# Side-chain swaps in a minibinder against an Actinomycetes hydrolase

The target is a hydrolase from Actinomycetes.

Target sequence: MPTVDLAAGPIHYVEHGDGPAVVLLHGLLMNHTVWDEVIDRLPAGFRYVRPDLPLGAHPEPMRPDADLSLHGLNRLVADFLAALGLTDATLVHSDWGGALFLTAYGLDERVGRLILLPCEAFDNFPPGLPGKMAVLASRIPGGLPLALRQLRVSWLRKTPLLLGWMARRPLRDDLVRAWTEPGLRSKEVRRDLRKYVATHCTATELVADTEALQHFTGPALVLWSSAGKVMPRSHGRRLANLMPNGTLVEVDDAYVLSMLDRPETIARAMSEFLVAKRP

Starting binder sequence: MSKKLLKKLMNHKDPKVAKLAKKLVKVMKKVEKKLGSGDDPSKEVKEALKLIDDIIMQLEKVVKDNGGKDKDSKKLGIQLKMLFFAVMVLV

Here is the predicted structure of the unmutated complex.
């Protein structure tokens, strides 16, 4: 995998194709492979880029002094776009992936279009019960390795306490093992995850930072799961209405990880948007 | 709820589950004593969390050995995960 050296540390990424850039971000405790079922269904004529962010499944730890707070992760995404020389990119944000606030922070100069899958927005941070459990595990010494081991127990991770409300379809054992392995083997990977999960922010700040998306004037697709329990359905409509060029498309029979629950539907909606809004 | 859960685990058919559960009961009594006296239970909480995790892993082995169909052991594991979070909030 190619790597760029950012101020925060090394970022590994996968890419293919040529043309306007589409950057697909993942959420907490996963990596770029969350997109594997979608990526080959997307149209030719675009450059698809998928970084592994320092959210607990990354192959290489960040610098010890890296700012990996909510603000720090948004800056890291902006720095990644700059390091690749990207302009007028489509940015695809999902789950607790840390890129929702680029506009609020004045860091969105390289982003021409947004696609928002179910994600943390407004006062939903940490998002839902699984988000709150991740925060709790990060605060207790030794808690993260134990919590990561427990995700590998398939009948346990299917519960709402863990991943049962993140995906409607049961997650494959090989996928979860791959995503949990870096955090189980490396205290530095767990350190990076803890920095993000321990972000201090108020509901007022988060609502204001989400509402700054009213200033994002590029085309925006809100591709939102109607059945989800972690990211409220109403937040999809609010996000689409907030952005002046926002459009809502709802996805039935999917939770947060809709790219795993309904990959053909997600790919079709994304493809239609990408072609219609081609720079 | 934790008393009933711990009794079931101490009487579990798998001897490793039962042994670990007996250790967990002893550690939980120390946690309760320290909470009652206002002492810091952090060391005992960490030990309890590790024991809960060890029991969950042994229950996974029991479930696998029973072809994935031991509903009683799965139910105990889910209840242990709930206890895991409840113990975490004590510090």
């Amino acid at each position: 995998m190619p790597t760029v050296d950012l101020a925060a540390g090394p970022i590994h990424y996968v890419e293919h194709g040529d043309g306007p850039a589409v950057v697909l971000l993942h959420g907490l405790l996963m990596n770029h492979t969350v997109w594997d079922e979608v990526i080959d269904r997307l149209p030719a004529g675009f450059r698809y880029v998928r970084p592994d962010l320092p959210l607990g499944a990354h192959p290489e730890p960040m610098r010890p002094d890296a700012d990996l707070s909510l603000h720090g992760l948004n800056r890291l995404v902006a720095d990644f776009l700059a390091a690749l020389g990207l302009t007028d990119a489509t940015l695809v944000h999902s789950d607790w992936g840390g890129a929702l606030f680029l506009t609020a922070y004045g860091l969105d100069e390289r982003v021409g279009r947004l696609i928002l899958l179910p994600c943390e927005a407004f006062d939903n941070f940490p998002p839902g019960l699984p988000g709150k459990m991740a925060v709790l595990a990060s605060r207790i010494p030794g808690g993260l390795p134990l919590a990561l081991r427990q995700l590998r127990v398939s009948w346990l991770r299917k519960t709402p306490l863990l991943l049962g409300w993140m995906a409607r379809r049961p997650l494959r054992d090989d996928l979860v093992r791959a995503w949990t392995e870096p955090g189980l083997r490396s205290k530095e990977v767990r350190r990076d995850l803890r920095k993000y999960v321990a972000t201090h922010c108020t509901a007022t700040e988060l609502v204001a930072d989400t509402e700054a998306l009213q200033h994002f004037t590029g085309p925006a697709l809100v591709l939102w799961s109607s059945a989800g329990k972690v990211m409220p359905r109403s937040h999809g409509r609010r996000l689409a209405n907030l952005m002046p060029n926002g459009t809502l498309v709802e996805v039935d029979d999917a939770y947060v990880l809709s790219m795993l629950d309904r990959p053909e539907t997600i790919a079709r909606a994304m493809s239609e948007f990408l072609v219609a809004k081609r720079p | 709820m934790s008393k009933k859960l711990l009794k079931k685990l101490m009487n579990h058919k798998d001897p490793k589950v039962a042994k670990l559960a007996k250790k967990l009961v002893k550690v939980m009594k120390k946690v309760e004593k320290k909470l009652g006296s206002g002492d810091d239970p952090s060391k005992e909480v960490k030990e309890a969390l590790k024991l809960i995790d060890d029991i969950i892993m042994q229950l996974e082995k029991v479930v696998k050995d029973n072809g994935g169909k031991d509903k009683d052991s799965k139910k105990l594991g889910i209840q242990l995960k709930m206890l895991f979070f409840a113990v975490m909030v004590l510090v």

Every binding outcome here is computed from a predicted structure, and nothing is measured.

## Mutant 1: V89->A

Binder V89, in helix 4, only grazes target L136. The swap to alanine is predicted to strengthen binding, and this mutant becomes the baseline. A89 makes the same faint contact, so the contacts do not explain the gain. Alanine's greater preference for helices may contribute.

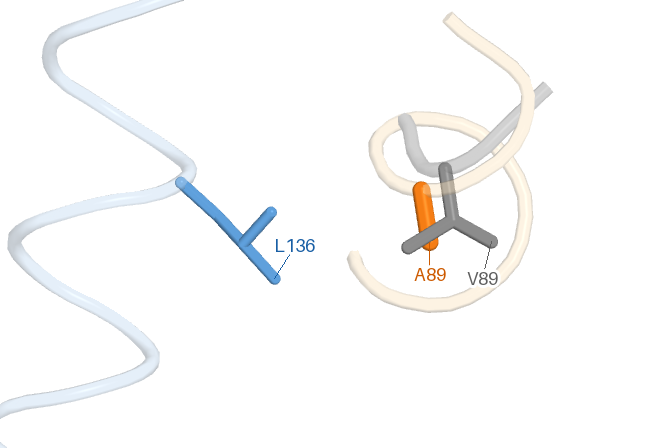
V89->A beside target L136, with the old side chain gray, the new one orange and the target blue. Each close-up shows one of several predicted models, with close polar atoms joined by dashes; the text goes by what most predictions agree on, which may be fewer bonds.

## Mutant 2: D54->L and A89->V

Binder D54, in helix 3, lightly touches target R149, while A89 brushes target L136. Predicted affinity falls sharply, and the baseline stays. No reliable bound arrangement emerges. Since the starting binder docks with V89, suspicion falls on the added leucine, though the mechanism is unclear.

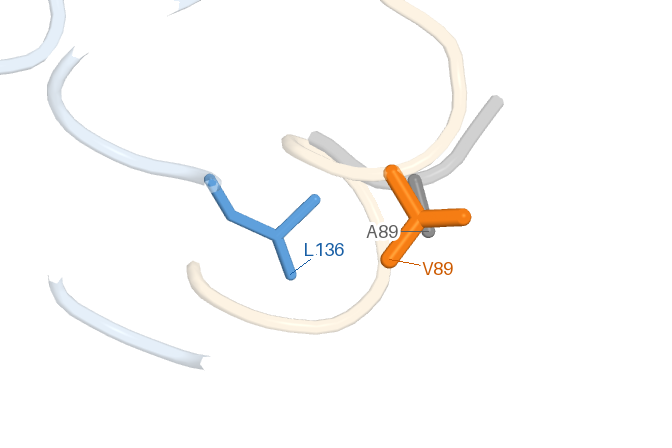
A89->V near target L136, overlaid on the baseline's pose.

## Mutant 3: E60->K

In helix 3, binder E60 rests against target V153 and hydrogen-bonds to target W155. Reversing its charge is predicted to weaken binding greatly, so E60 is kept. The mutant cannot be placed on the target with confidence. One plausible cause is repulsion between the lysine and nearby target arginines, such as R149 and R152.

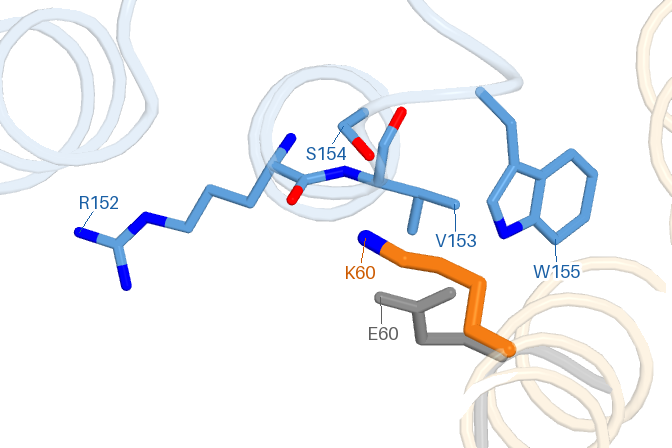
E60->K on the baseline's pose, with target R152, V153, S154 and W155.

## Mutant 4: K46->R and L59->D

Both binder positions lie in helix 3, where K46 just reaches target P141 and L59 skims target W155. The pair brings a large fall in predicted affinity and is dropped. There is no dependable complex to inspect. Replacing leucine with a charged residue may disturb the binder's own packing, but the two swaps are not tested separately.

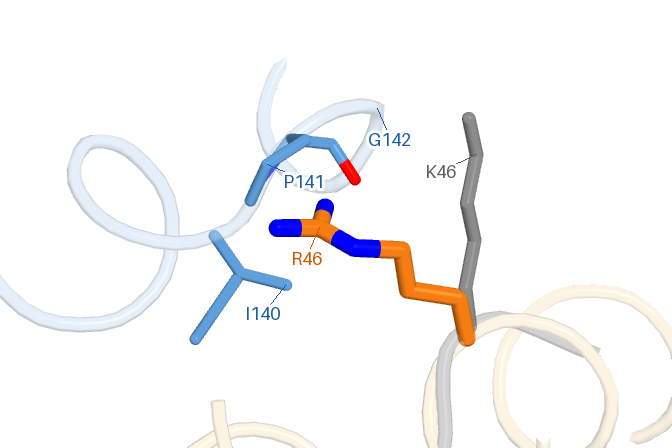
K46->R on the baseline's pose, beside target I140, P141 and G142.

## Mutant 5: K81->H

Binder K81, in helix 4, hydrogen-bonds to target Q150 and lies against that residue, L156 and L162. With histidine here, predicted affinity rises, and H81 joins A89 in the baseline.

H81 keeps the bond to Q150, adds one to target T159, and nestles against target L156, T159, L161 and L162. Nearby, binder F84 gains contact with target A147, while binder E60 loses its bond to W155. The likely advantage is a compact ring that can fit among leucines while pairing with two polar side chains.

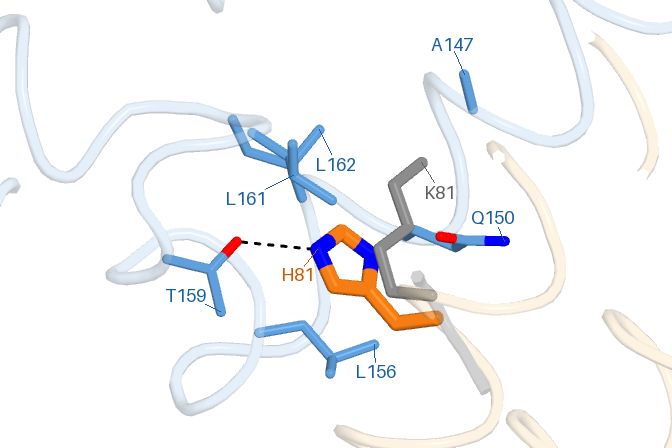
K81->H among target A147, Q150, L156, T159, L161 and L162.

## Mutant 6: V91->D

V91, the binder's last residue, sits in a loop and grazes target R139 and I140. Predicted affinity is about the same with aspartate, so the baseline keeps valine. D91 retains only a faint touch on I140, suggesting that this side chain contributes little.

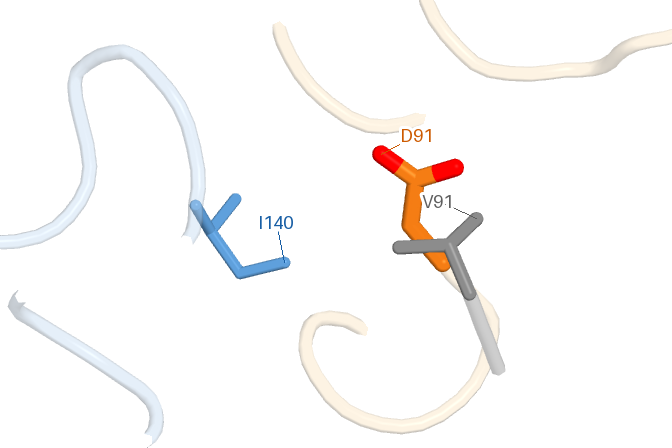
V91->D next to target I140.

## Mutant 7: F85->Y and M88->V

In helix 4, binder F85 presses against target M133, L161 and L162, and binder M88 covers target L136, A137, I140 and G143. Together the swaps are predicted to weaken binding, and neither is carried forward.

Y85 keeps M133 but trades the two leucines for L136 and A137, while V88 reaches only L136 and I140. Binder H81 also loses its bond to target T159. The cost could come from a hydroxyl in a greasy patch, from valine's shorter reach, or from both.

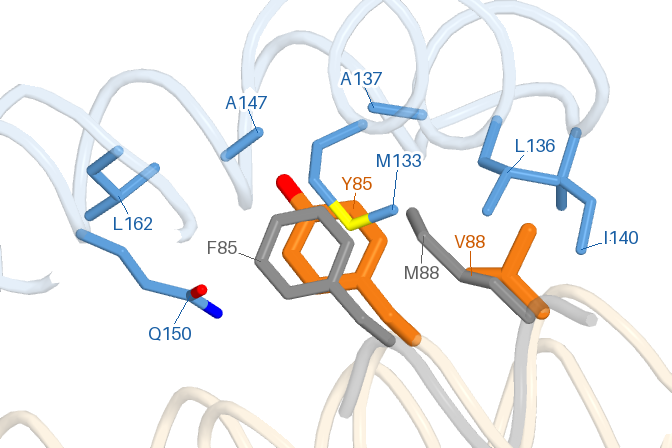
F85->Y and M88->V with target residues including M133, L136, A137, I140 and L162.

## Mutant 8: K46->G and E60->D

In the baseline, binder K46 brushes target I140 and P141, and binder E60 leans on target V153. Shortening both leaves predicted binding essentially unchanged, and the baseline stands. G46 has no lasting target contact, whereas D60 holds V153 and hydrogen-bonds to target W155. Unless the effects cancel, the lysine is dispensable and either acidic residue serves at position 60.

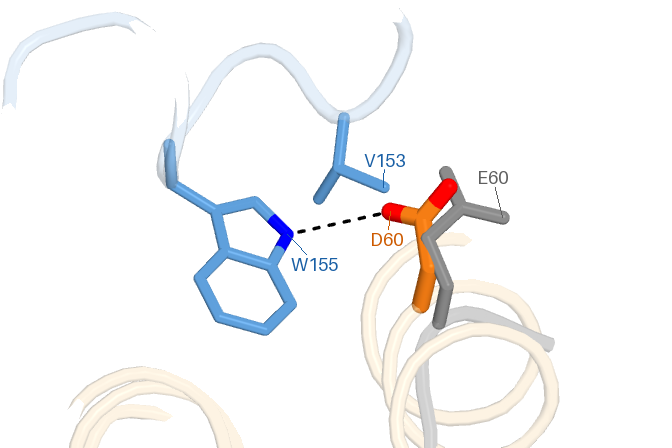
E60->D beside target V153 and W155.

## Mutant 9: F85->L

This swap replaces the binder ring that meets target M133, L161 and L162 with a smaller hydrophobic group. Predicted affinity falls, so F85 stays. L85 touches target M133, L136 and L161 but misses L162, and the bond from binder H81 to target T159 disappears. Tyrosine showed the same two losses, which suggests that phenylalanine both fits this patch and helps seat H81.

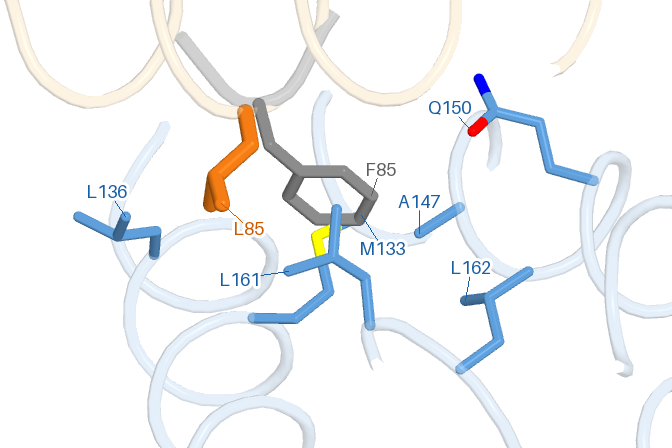
F85->L with target residues including M133, L136, L161 and L162.

## Mutant 10: D54->Y

Binder D54 makes only a glancing contact with target R149. Tyrosine has little effect on predicted affinity and is not adopted. Y54 finds no steady partner on the target. The negative charge here therefore seems unnecessary, and its removal alone is unlikely to explain mutant 2.

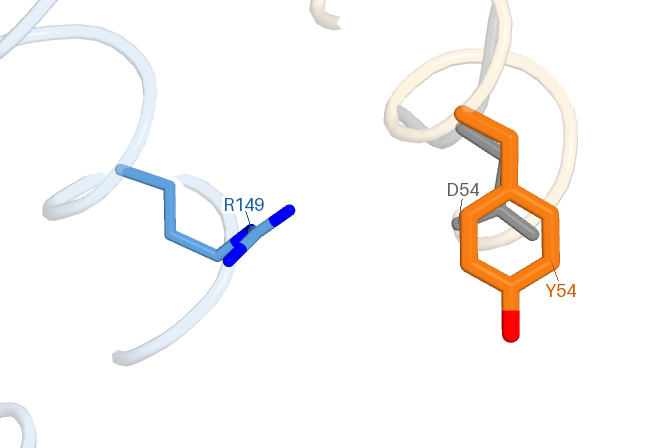
D54->Y near target R149.

## Mutant 11: K50->L and G77->Y

Binder K50, in helix 3, skims target L146, and binder G77, in helix 4, sits just within reach of target W155 and L156. This pair is predicted to weaken binding severely, leaving the baseline as it is. No trustworthy docking remains. A tyrosine may be too bulky for the space around G77, although an effect of L50 cannot be excluded.

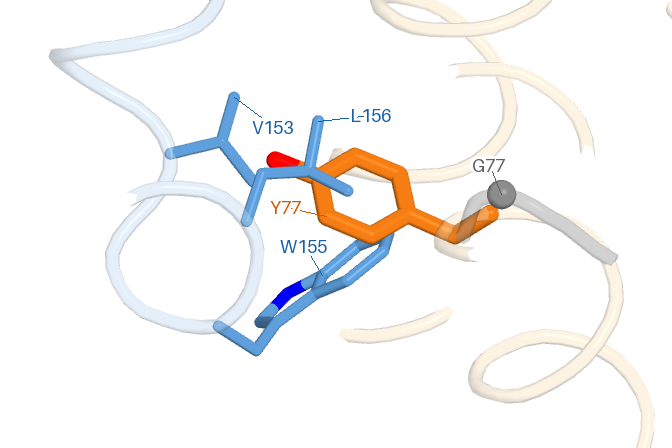
G77->Y overlaid on the baseline's pose, with target V153, W155 and L156.

## Mutant 12: H81->F

Binder H81 hydrogen-bonds to target Q150 and T159 amid target L156, L161 and L162. Predicted affinity falls with phenylalanine, and histidine is retained. F81 still meets all three leucines and also reaches target M133, but it can form neither hydrogen bond. A ring alone is apparently not enough at this partly polar site.

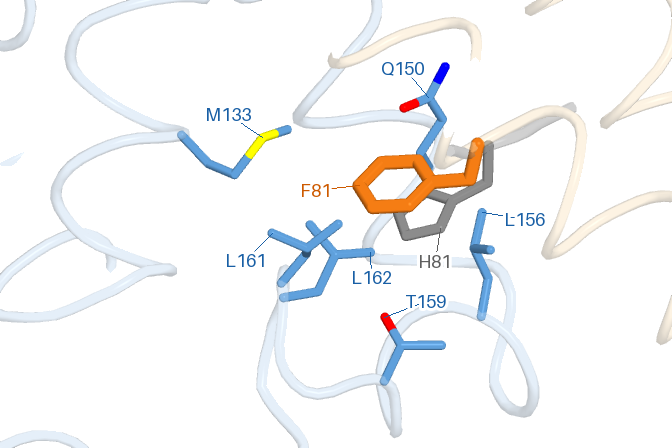
H81->F among target M133, Q150, L156, T159, L161 and L162.

## Mutant 13: K50->M and F84->L

Binder K50 lightly touches target L146, while F84, in helix 4, lies across target L146, A147 and Q150. The combination is predicted to weaken binding and is set aside. M50 makes no stable target contact, L84 misses A147, and binder I56 and M57 both lose contact with Q150. Poorer filling by leucine is a reasonable explanation, though neither swap is isolated.

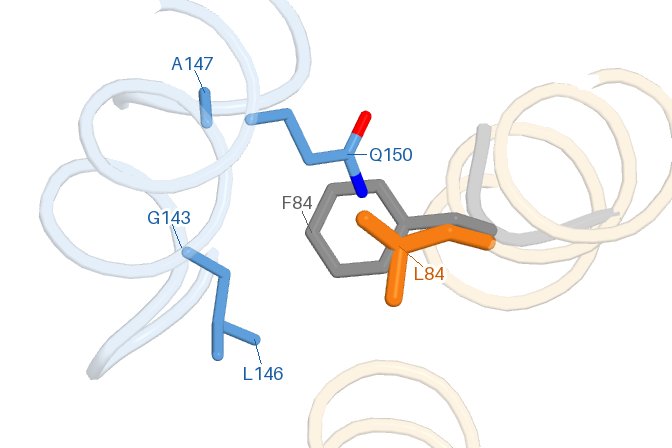
F84->L beside target G143, L146, A147 and Q150.

## Mutant 14: L49->I and M57->V

In helix 3, binder L49 grazes target I140 and L146, and binder M57 spans target R149, Q150 and V153. Predicted affinity rises, and both swaps enter the baseline.

I49 now sits firmly against L146, while V57 keeps only R149. That arginine gains packing from binder D53 and a salt bridge with binder E60. Isoleucine may improve the hydrophobic fit, and the smaller valine may leave room for the charges to pair, but their shares cannot be separated.

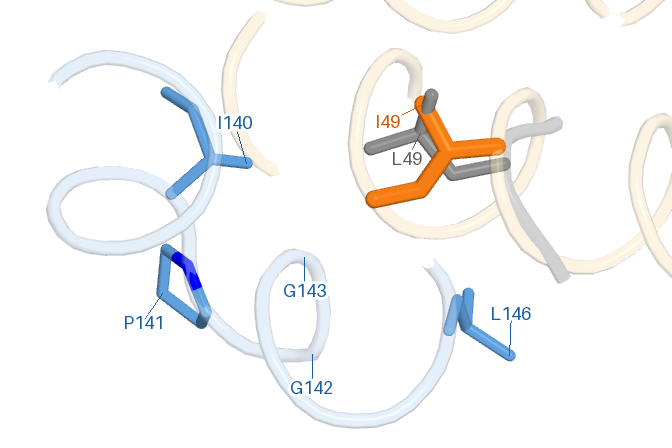
L49->I with target I140, P141, G142, G143 and L146.

## The final design

Mutant 14 is the best design overall. It carries L49->I, M57->V, K81->H and V89->A, and is predicted to bind far more strongly than the starting binder, through a confidently modelled interface.

Final sequence: MSKKLLKKLMNHKDPKVAKLAKKLVKVMKKVEKKLGSGDDPSKEVKEAIKLIDDIIVQLEKVVKDNGGKDKDSKKLGIQLHMLFFAVMALV

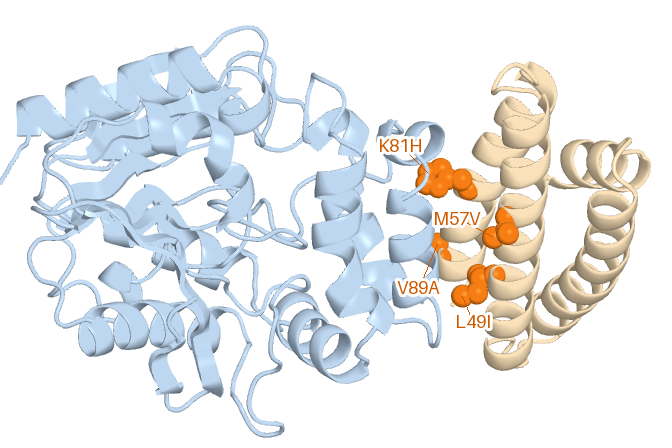
The final complex, with the target pale blue, the binder pale orange and the side chains that differ from the start as orange spheres.

## What this target wants from a binder

The predictions favor a largely hydrophobic face on binder helix 4, with a polar anchor. F84 covers target L146, A147 and Q150, F85 meets target M133, L161 and L162, and M88 reaches target A137 and I140. Histidine is the preferred anchor at binder position 81, where it bonds to target Q150 and T159. Binder K74 and I78 lie against target W155, and alanine is favored over valine at position 89.

On helix 3, the predictions favor acidic side chains facing target R149, which forms salt bridges with binder D53 and E60. The branched pair I49 and V57 supplies packing against target L146 and R149. Binder positions 46, 54 and 91 seem less important, tolerating glycine, tyrosine and aspartate respectively.

In the binder, the predictions argue against lysine at 60, phenylalanine at 81 and leucine at 85. They also disfavor L54 with V89, R46 with D59, L50 with Y77, Y85 with V88, and M50 with L84, though these warnings apply to the pairs as tested.